# Mutating a minibinder against an alphaproteobacterial thioesterase

The site on this thioesterase from Alphaproteobacteria posed a mixed chemical problem. Its strands presented aromatic and aliphatic side chains, while the neighbouring helices and loops carried both acids and bases. A binder had to cover the nonpolar surface while leaving those charges either paired or in water.

Target sequence: MTTQPTQGHDGPYPTPIVVTGRSVLPEWIDYNGHMNVAYYGLAFDNAIDQMFDDHIGNGEAYVRAAAQGMFVLQSNMQFLQELRLGQVFSVSFQLIDHDTKRLHFWSEILLDGQVCATQEVLAMHVDLTTKRSAVFPDWLQRRLARLQADHATLARPERLGAKLGIRRGRAPS

Starting minibinder, 68 residues: SLFDIFDDEDDDDFDERFDEFFEDFFDEVGVKSLEERIKVLLLYRKFSSFIFDNISALKKKIKRLLFS

This is the structural model for those sequences.
């Protein structure tokens, strides 16, 4: 479908990629002055959309130009520190893995060097013309290969793959 | 549901199950043109971040935003 990108670049990529200058907005705040948990996802998604456009080329501009894009299959968030009105935060992005159709990535909301929230995402590449999953175009596959190689130098996130559960005592030994 | 297809250890069926779900997704939202599908995908990301397990409520919210 698309043979050339319209956005992003061929690397090297910042390791990790970081989107800075994000503000906690008034509509995100509950009556206690703390960020409503539902808006953490929006904060992540807005920054990730910008990062996709600026670096990889598979963001909003790509969806509009190619009628292809990423469809989130699963998102898992952890909330570690609250954000308050007017605080300025950053969002980091680390590609964990990819195949011919899917991305697995890890993102963190950062305030003054502290991790406030985490998001682990699995997403599928889709073609809106056919209404089916689709392999990445060659230029995107090459960028994802480079991005994964660049990000392989990062430590594996400690909370990667976290499961929900009530812990009931210690495992033997 | 969408989460049921994530836990399938047999990868041979995953893409087929996703494709069946994804085609039906647009039919259930009630959008048919390519332009509308583009808008739905862009909106879906914003509202999927609210971790809705109720896909029907999510589709209804998307419809209100597209047609209001």
């Amino acid at each position: 479908m698309t043979t050339q990108p319209t956005q992003g670049h061929d690397g090297p990529y910042p390791t990790p990629i970081v989107v800075t200058g994000r503000s906690v907005l008034p509509e995100w705040i509950d009556y206690n002055g703390h960020m409503n948990v539902a808006y953490y996802g929006l904060a992540f998604d807005n920054a990730i959309d910008q990062m996709f456009d600026d670096h990889i080329g598979n963001g909003e501009a790509y969806v509009r130009a190619a009628a292809q894009g990423m469809f989130v299959l699963q998102s898992n968030m952890q909330f570690l520190q609250e954000l308050r009105l007017g605080q300025v935060f950053s969002v980091s992005f680390q590609l964990i893995d990819h195949d011919t159709k899917r991305l697995h990535f890890w993102s963190e909301i950062l305030l003054d060097g502290q991790v406030c929230a985490t998001q682990e995402v699995l997403a599928m590449h889709v073609d809106l013309t056919t209404k089916r999953s689709a392999v990445f175009p060659d230029w995107l596959q090459r960028r994802l290969a480079r991005l994964q190689a660049d990000h392989a130098t990062l430590a594996r996130p400690e909370r990667l793959g976290a499961k929900l559960g009530i812990r009931r005592g210690r495992a033997p030994s | 549901s969408l989460f049921d297809i994530f836990d399938d250890e047999d990868d041979d069926d995953f893409d087929e199950r996703f494709d069946e779900f994804f085609e039906d997704f647009f039919d259930e939202v009630g959008v048919k043109s390519l332009e509308e599908r583009i808008k739905v995908l862009l909106l879906y990301r914003k509202f999927s971040s609210f971790i809705f397990d109720n896909i029907s409520a999510l589709k209804k919210k998307i419809k209100r935003l597209l047609f209001s």

All structures and effects on binding were computed by a model that predicts and assesses interfaces; none was measured.

In the starting model, binder helix 1 laid a row of phenylalanines across target Phe71, Leu73, Met124 and Val126. Helix 2 ran from target Leu128 past Phe71 to the helix bearing target Asp49. Each round mutated the parent, meaning the best design up to that point.

## Round 1: Phe26Lys + Arg45His + Phe50Asp

Phe26Lys + Arg45His + Phe50Asp came out far behind the starting design in the prediction. In the parent, binder Phe26 lay against target Leu128 and Lys131, binder Arg45 paired with target Asp49, and binder Phe50 covered target Ala38. The variant could not be placed reliably. Replacing interface rings with charges and arginine with a shorter, mostly neutral histidine could all have hurt, and the effects were not separable. The parent was kept.

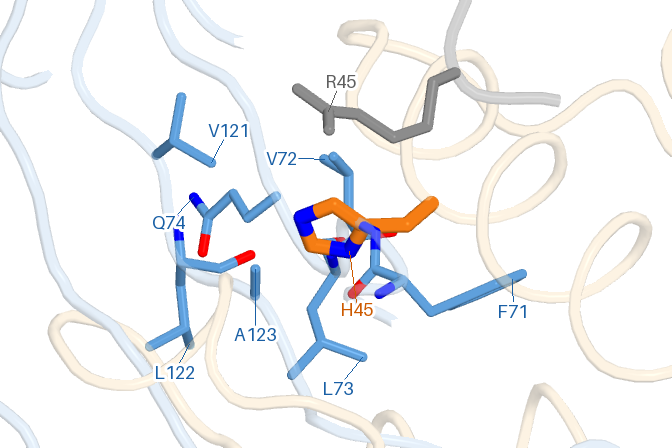
Arg45His, with the variant laid onto the parent's pose near target Phe71, Val72 and Leu73, showing the old side chain in gray, the new one in orange and target residues in blue. In every panel, a dashed line is a polar contact in that particular model; some don't hold up in repeat predictions, and the text doesn't count them.

## Round 2: Phe6Pro + Phe18Met

Phe6Pro + Phe18Met was predicted to bind more weakly and was dropped. Binder Phe6, in a loop, had touched target Leu73 and Gln74, whereas proline made no lasting contact. In helix 1, Phe18 had spanned target Phe71, Leu73, Met124, Val126 and Ser133, of which methionine kept only Met124. Binder Phe3 and Phe22 took over some of this surface, but the lost aromatic coverage probably outweighed that.

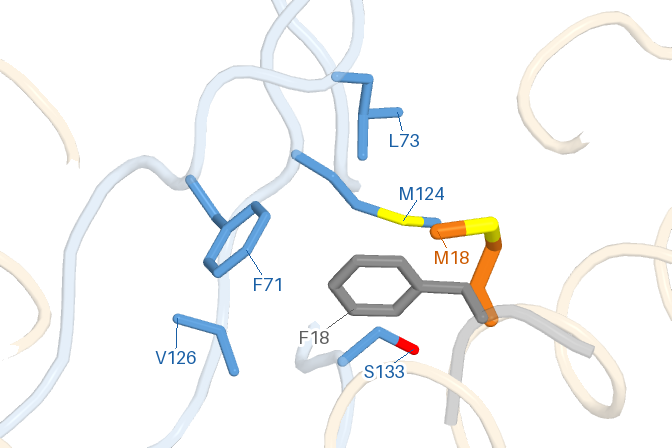
Phe18Met among target Phe71, Leu73, Met124, Val126 and Ser133.

## Round 3: Asp19Glu + Tyr44Leu

Asp19Glu + Tyr44Leu came out about level in the prediction, so the parent stayed. In helix 1, Glu19 preserved the aspartate's hydrogen bonds to target Ser133 but lost its salt bridge to target Arg132. In helix 2, Leu44 still met target Phe71 but gave up the tyrosine's packing and hydrogen bonding with target Val72. These losses appeared tolerable here, or were offset by new packing, such as binder Leu41 against target Val126.

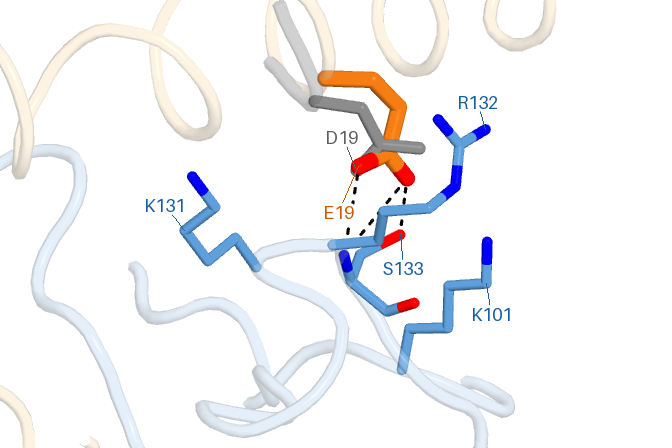
Asp19Glu beside target Lys101, Lys131, Arg132 and Ser133.

## Round 4: Leu34Tyr + Leu42Tyr + Ser49Asn

With Leu34Tyr + Leu42Tyr + Ser49Asn, the design was predicted to bind far more weakly and was discarded. Along the parent's helix 2, Leu34 had rested on target Ala67 and Leu128, binder Leu42 on target Glu60, Val63 and Arg64, and binder Ser49 on target Gly41. No dependable complex emerged for the variant. Every replacement was larger, so crowding along the helix was a possible cause.

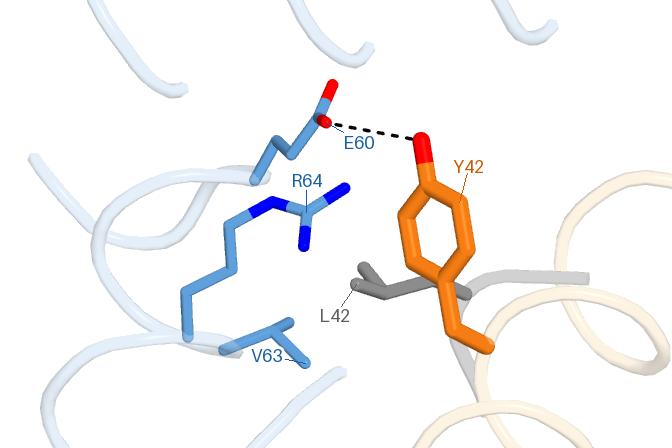
Leu42Tyr with target Glu60, Val63 and Arg64.

## Round 5: Val31Ala + Lys61Leu

Val31Ala + Lys61Leu came out ahead in the prediction and became the parent. Neither binder position, 31 in a loop or 61 in helix 3, held a contact with the target before or after. Elsewhere, binder Ser49 gained a hydrogen bond to target Gln119, while binder Phe6 left target Gln74 and binder Lys46 left target Leu42. The contacts did not clearly explain the gain, which may have come through the binder's own fold.

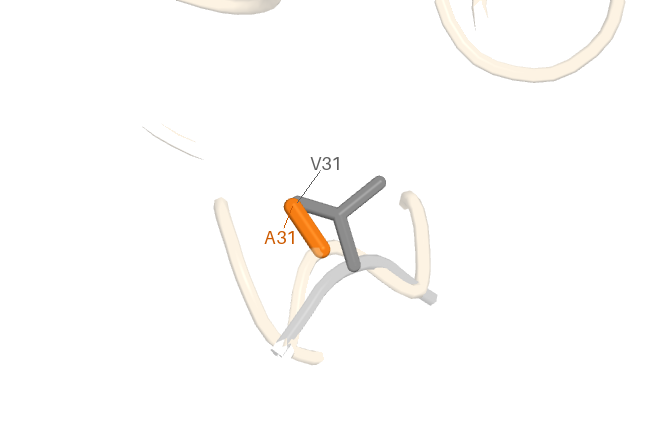
Val31Ala, with no target residue near enough to draw.

## Round 6: Leu41Phe + Ser68Arg

Leu41Phe + Ser68Arg left predicted binding essentially unchanged and was not carried forward. Binder Leu41, in helix 2, sat against target Val63, Gly69, Phe71 and Leu128. Phenylalanine kept these and also reached target Met70 and Val126, while binder Tyr44 lost its packing against target Val72. The binder's terminal residue 68 stayed out of the interface. There seemed to be room for a ring at 41, but no evident reward.

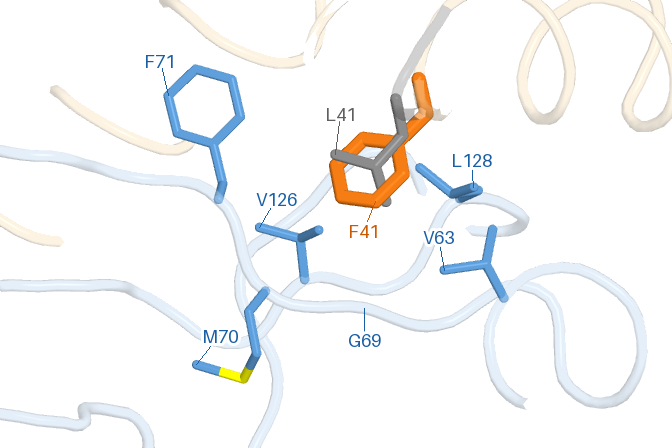
Leu41Phe among target Val63, Gly69, Met70, Phe71, Val126 and Leu128.

## Round 7: Glu23Lys + Ser48Tyr

Glu23Lys + Ser48Tyr was predicted to bind more tightly, and both mutations were kept. In helix 2, Ser48 had only grazed target Asp45 and Val72. Tyrosine reached across to pack against target Val72 and Ser75 and hydrogen bond to Gln119, and nearby binder Arg45 gained a salt bridge to target Asp45. Binder Ser49 lost its hydrogen bonds to target Asp45 and Gln119.

In helix 1, the charge reversal at 23 removed a salt bridge to target Lys131. The tyrosine, offering both a ring and a polar tip, therefore seemed the likelier source of the gain, although it was not tested alone.

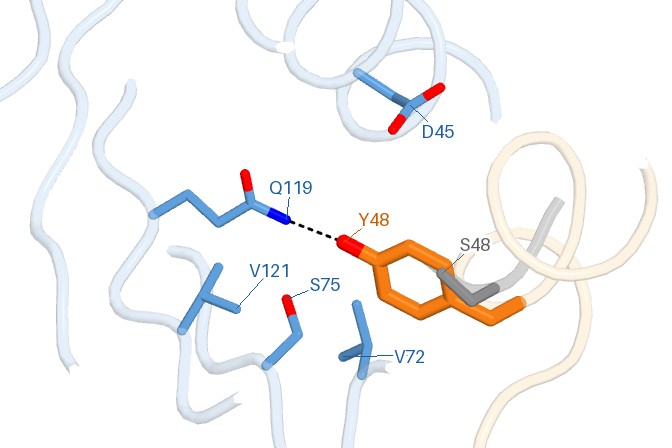
Ser48Tyr with target Asp45, Val72, Ser75 and Gln119.

## Round 8: Leu41Phe + Tyr48Ala

The prediction put Leu41Phe + Tyr48Ala behind the new parent, which was retained. Binder Phe41 added target Met70 to the leucine's contacts. Binder Ala48 lost target Val72, Ser75 and Gln119 and merely brushed Asp45, whose salt bridge with binder Arg45 also disappeared. Since Leu41Phe had been tolerated in round 6, removal of the tyrosine was the more probable cause.

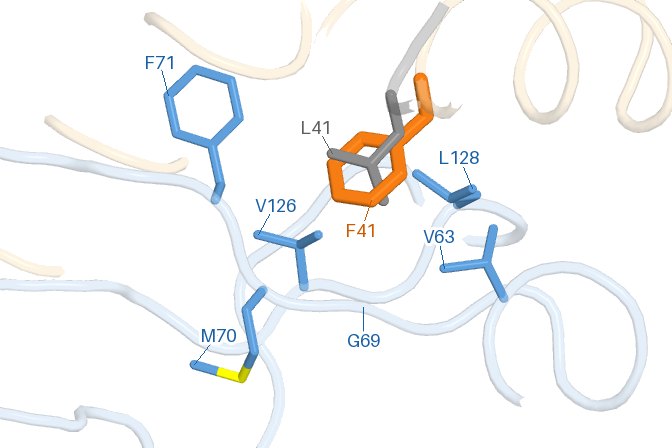
Leu41Phe beside target Val63, Met70, Phe71 and Leu128.

## Round 9: Phe22Leu + Ile38Lys + Leu42Arg

Phe22Leu + Ile38Lys + Leu42Arg came out ahead in the prediction and replaced the parent. In helix 1, Leu22 kept the ring's contacts with target Phe71, Val126, Lys131 and Arg132, but not Leu128. In helix 2, Ile38 had touched only target Leu128. Lysine also stretched along target Val63, Arg64 and Ala67 and hydrogen bonded to the Arg64 backbone. Binder Arg42 gave up the leucine's packing and scarcely reached target Glu60, while binder Glu9 gained a salt bridge to target Arg102.

Lysine's long hydrocarbon stem and terminal amine plausibly suited this nonpolar patch bordered by backbone carbonyl, but the gain could only be assigned to the three mutations together.

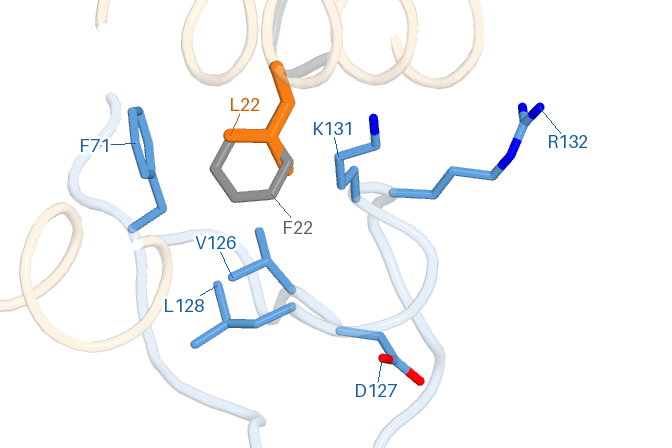
Phe22Leu among target Phe71, Val126, Leu128, Lys131 and Arg132.

## Round 10: Tyr44Phe + Lys59Val

Tyr44Phe + Lys59Val was predicted to bind more weakly and was set aside. Binder Phe44 still lay on target Phe71 and Val72 but, lacking the hydroxyl, lost the hydrogen bond to the Val72 backbone. Position 59, in helix 3, had no stable target contact in either form. Binder Glu9 also lost its bridge to target Arg102. The hydroxyl may have mattered in this parent, though round 3 had shed it without net cost in a different setting.

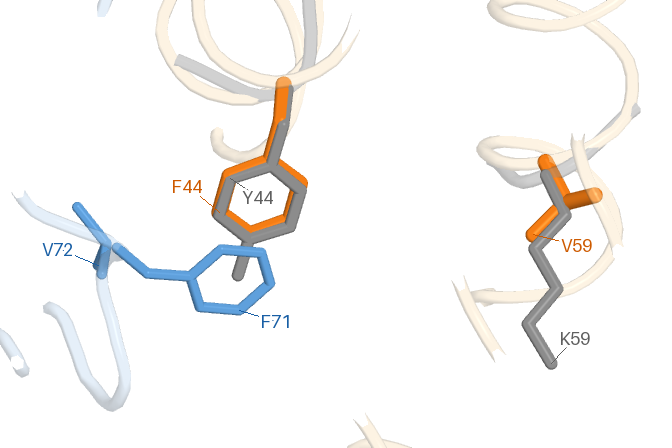
Tyr44Phe + Lys59Val, with target Phe71 and Val72.

## Round 11: Glu9Leu + Tyr44Phe

Glu9Leu + Tyr44Phe fell far behind in the prediction and was rejected. In the parent, loop residue Glu9 lay against target Arg102 and Leu122 and paired with the arginine's charge. The variant had no trustworthy placement. Its larger drop compared with round 10 suggested that leucine was a poor neighbour for that arginine, adding to any cost of the missing hydroxyl.

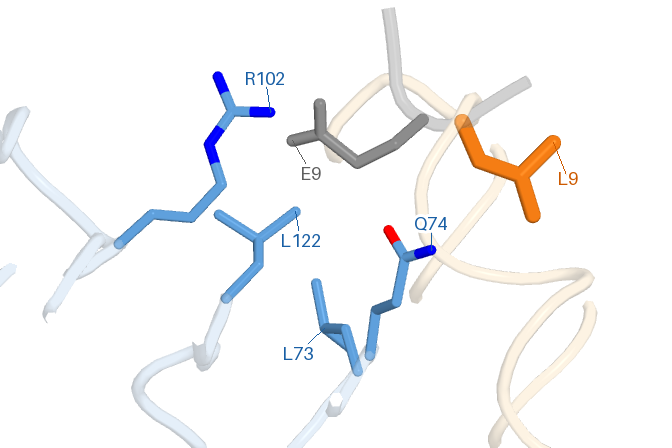
Glu9Leu near target Leu73, Gln74, Arg102 and Leu122.

## Round 12: Lys39Glu + Tyr44Phe + Ser56Glu

Weaker binding was predicted for Lys39Glu + Tyr44Phe + Ser56Glu, and the parent stood. Binder positions 39, in helix 2, and 56, in helix 3, did not engage the target before or after. The hydrogen bond to target Val72 and the salt bridge to target Arg102 again vanished. The resemblance to round 10 pointed toward Tyr44Phe, though the added negative charge could have contributed.

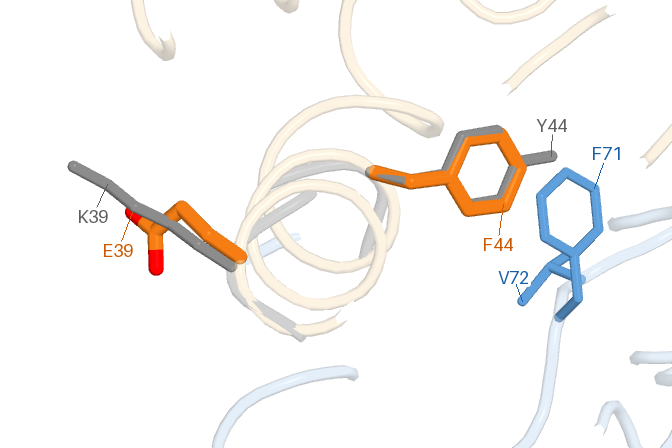
Tyr44Phe + Lys39Glu, with target Phe71 and Val72.

## Round 13: Arg42Leu + Tyr44Phe

Arg42Leu + Tyr44Phe came out behind in the prediction and was not adopted. Restoring binder Leu42 recovered packing against target Glu60, Val63 and Arg64. However, binder Phe44 lacked the backbone hydrogen bond, and binder Glu9 and Asp27 lost their salt bridges to target Arg102 and Lys131, respectively. The recovered packing apparently did not repay these polar losses.

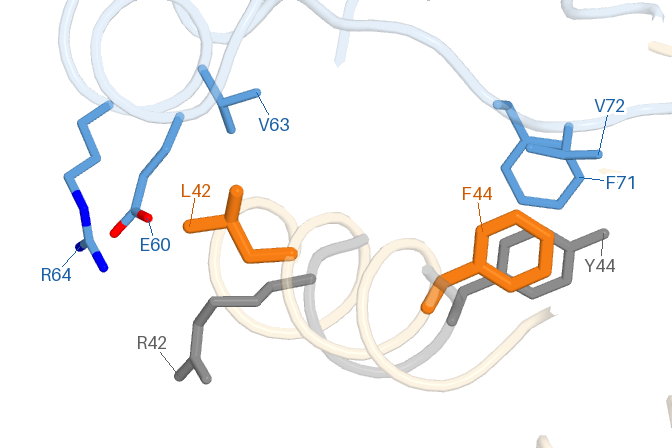
Tyr44Phe + Arg42Leu, with target Glu60, Val63, Arg64, Phe71 and Val72.

## Round 14: Asp24Glu + Arg37Thr + Tyr44Phe

Asp24Glu + Arg37Thr + Tyr44Phe was predicted to bind more weakly, leaving the parent in place. Position 24, in helix 1, remained outside the interface. In helix 2, Thr37 touched target Leu128 and Lys131 but lost the arginine's hydrogen bond to the Leu128 backbone. Binder Phe44 likewise lost the bond to target Val72. The bridge to target Arg102 survived this time, making the missing backbone bonds a plausible explanation.

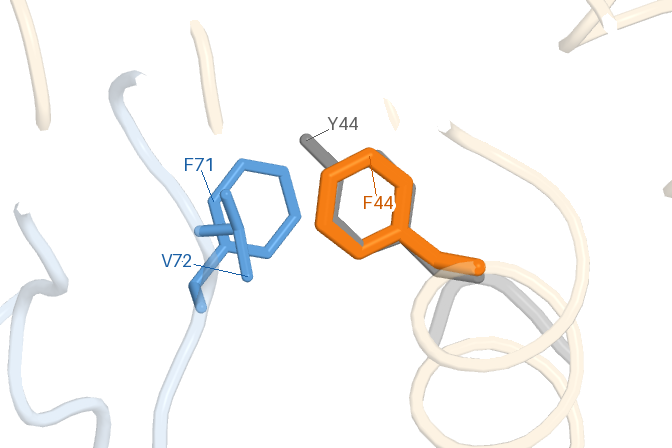
Tyr44Phe beside target Phe71 and Val72.

## Round 15: Arg37Thr + Arg42Leu + Tyr44Phe

Arg37Thr + Arg42Leu + Tyr44Phe came out far behind in the prediction and was dropped. Binder Thr37 and Phe44 lacked the bonds to the target Leu128 and Val72 backbones, and binder Leu42 reached target Glu60 and Val63 but not Arg64. The salt bridges to target Arg102 and Lys131 went too. The polar losses of rounds 13 and 14 appeared to accumulate.

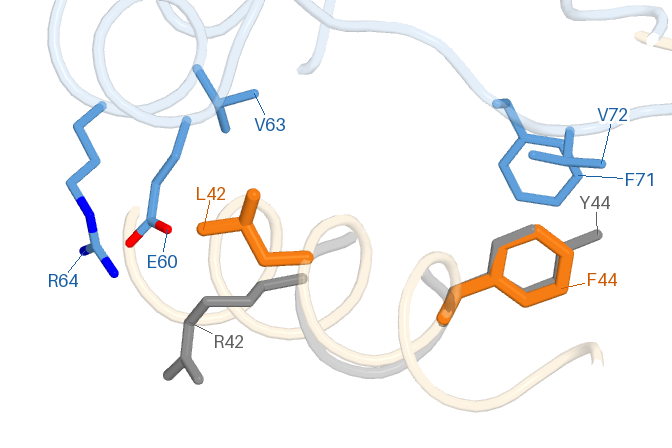
Tyr44Phe + Arg42Leu near target Glu60, Val63, Arg64, Phe71 and Val72.

## The best design and what the predictions favored

The round 9 design was the best overall and came out far ahead of the start in the prediction, with a confidently modelled interface. It carried Phe22Leu + Glu23Lys + Val31Ala + Ile38Lys + Leu42Arg + Ser48Tyr + Lys61Leu.

Final sequence: SLFDIFDDEDDDDFDERFDEFLKDFFDEVGAKSLEERKKVLRLYRKFYSFIFDNISALKKLIKRLLFS

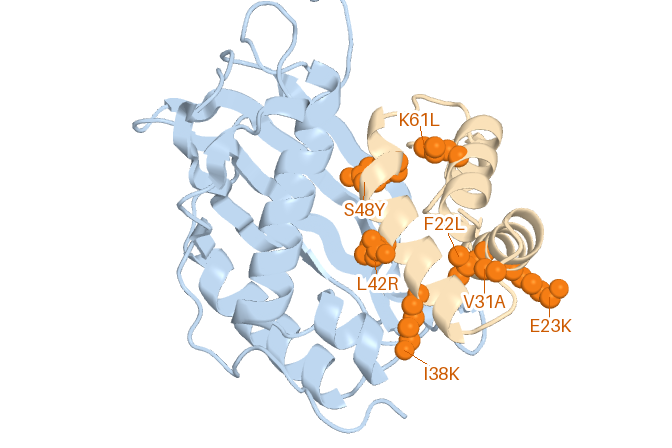
The whole final complex, with the target in pale blue, the binder in pale orange and the side chains that differ from the start as orange spheres.

The predictions favored a nonpolar centre, with binder Phe6, Phe14, Phe18, Phe21, Leu22, Phe26, Leu34 and Leu41 covering target Phe71, Leu73, Met124, Val126 and Leu128. Either leucine or phenylalanine appeared acceptable at binder positions 22 and 41.

Around that centre, they favored long side chains that both packed and hydrogen bonded: binder Tyr48 to target Gln119, and binder Arg37, Lys38 and Tyr44 to the backbones of target Leu128, Arg64 and Val72, respectively. Binder Asp19 bonded to target Ser133, as glutamate also could. Acids at binder positions 9, 15 and 27 met target Arg102, Lys101 and Lys131, while binder Arg45 met target Asp45 and Asp49.

The predictions disfavored replacing the binder's rings at 6 and 18, putting charges at 26 and 50, enlarging 34, 42 and 49 together, shortening Tyr48, and placing leucine at 9, threonine at 37 or phenylalanine at 44. Each of these preferences was inferred from mutations made in combination.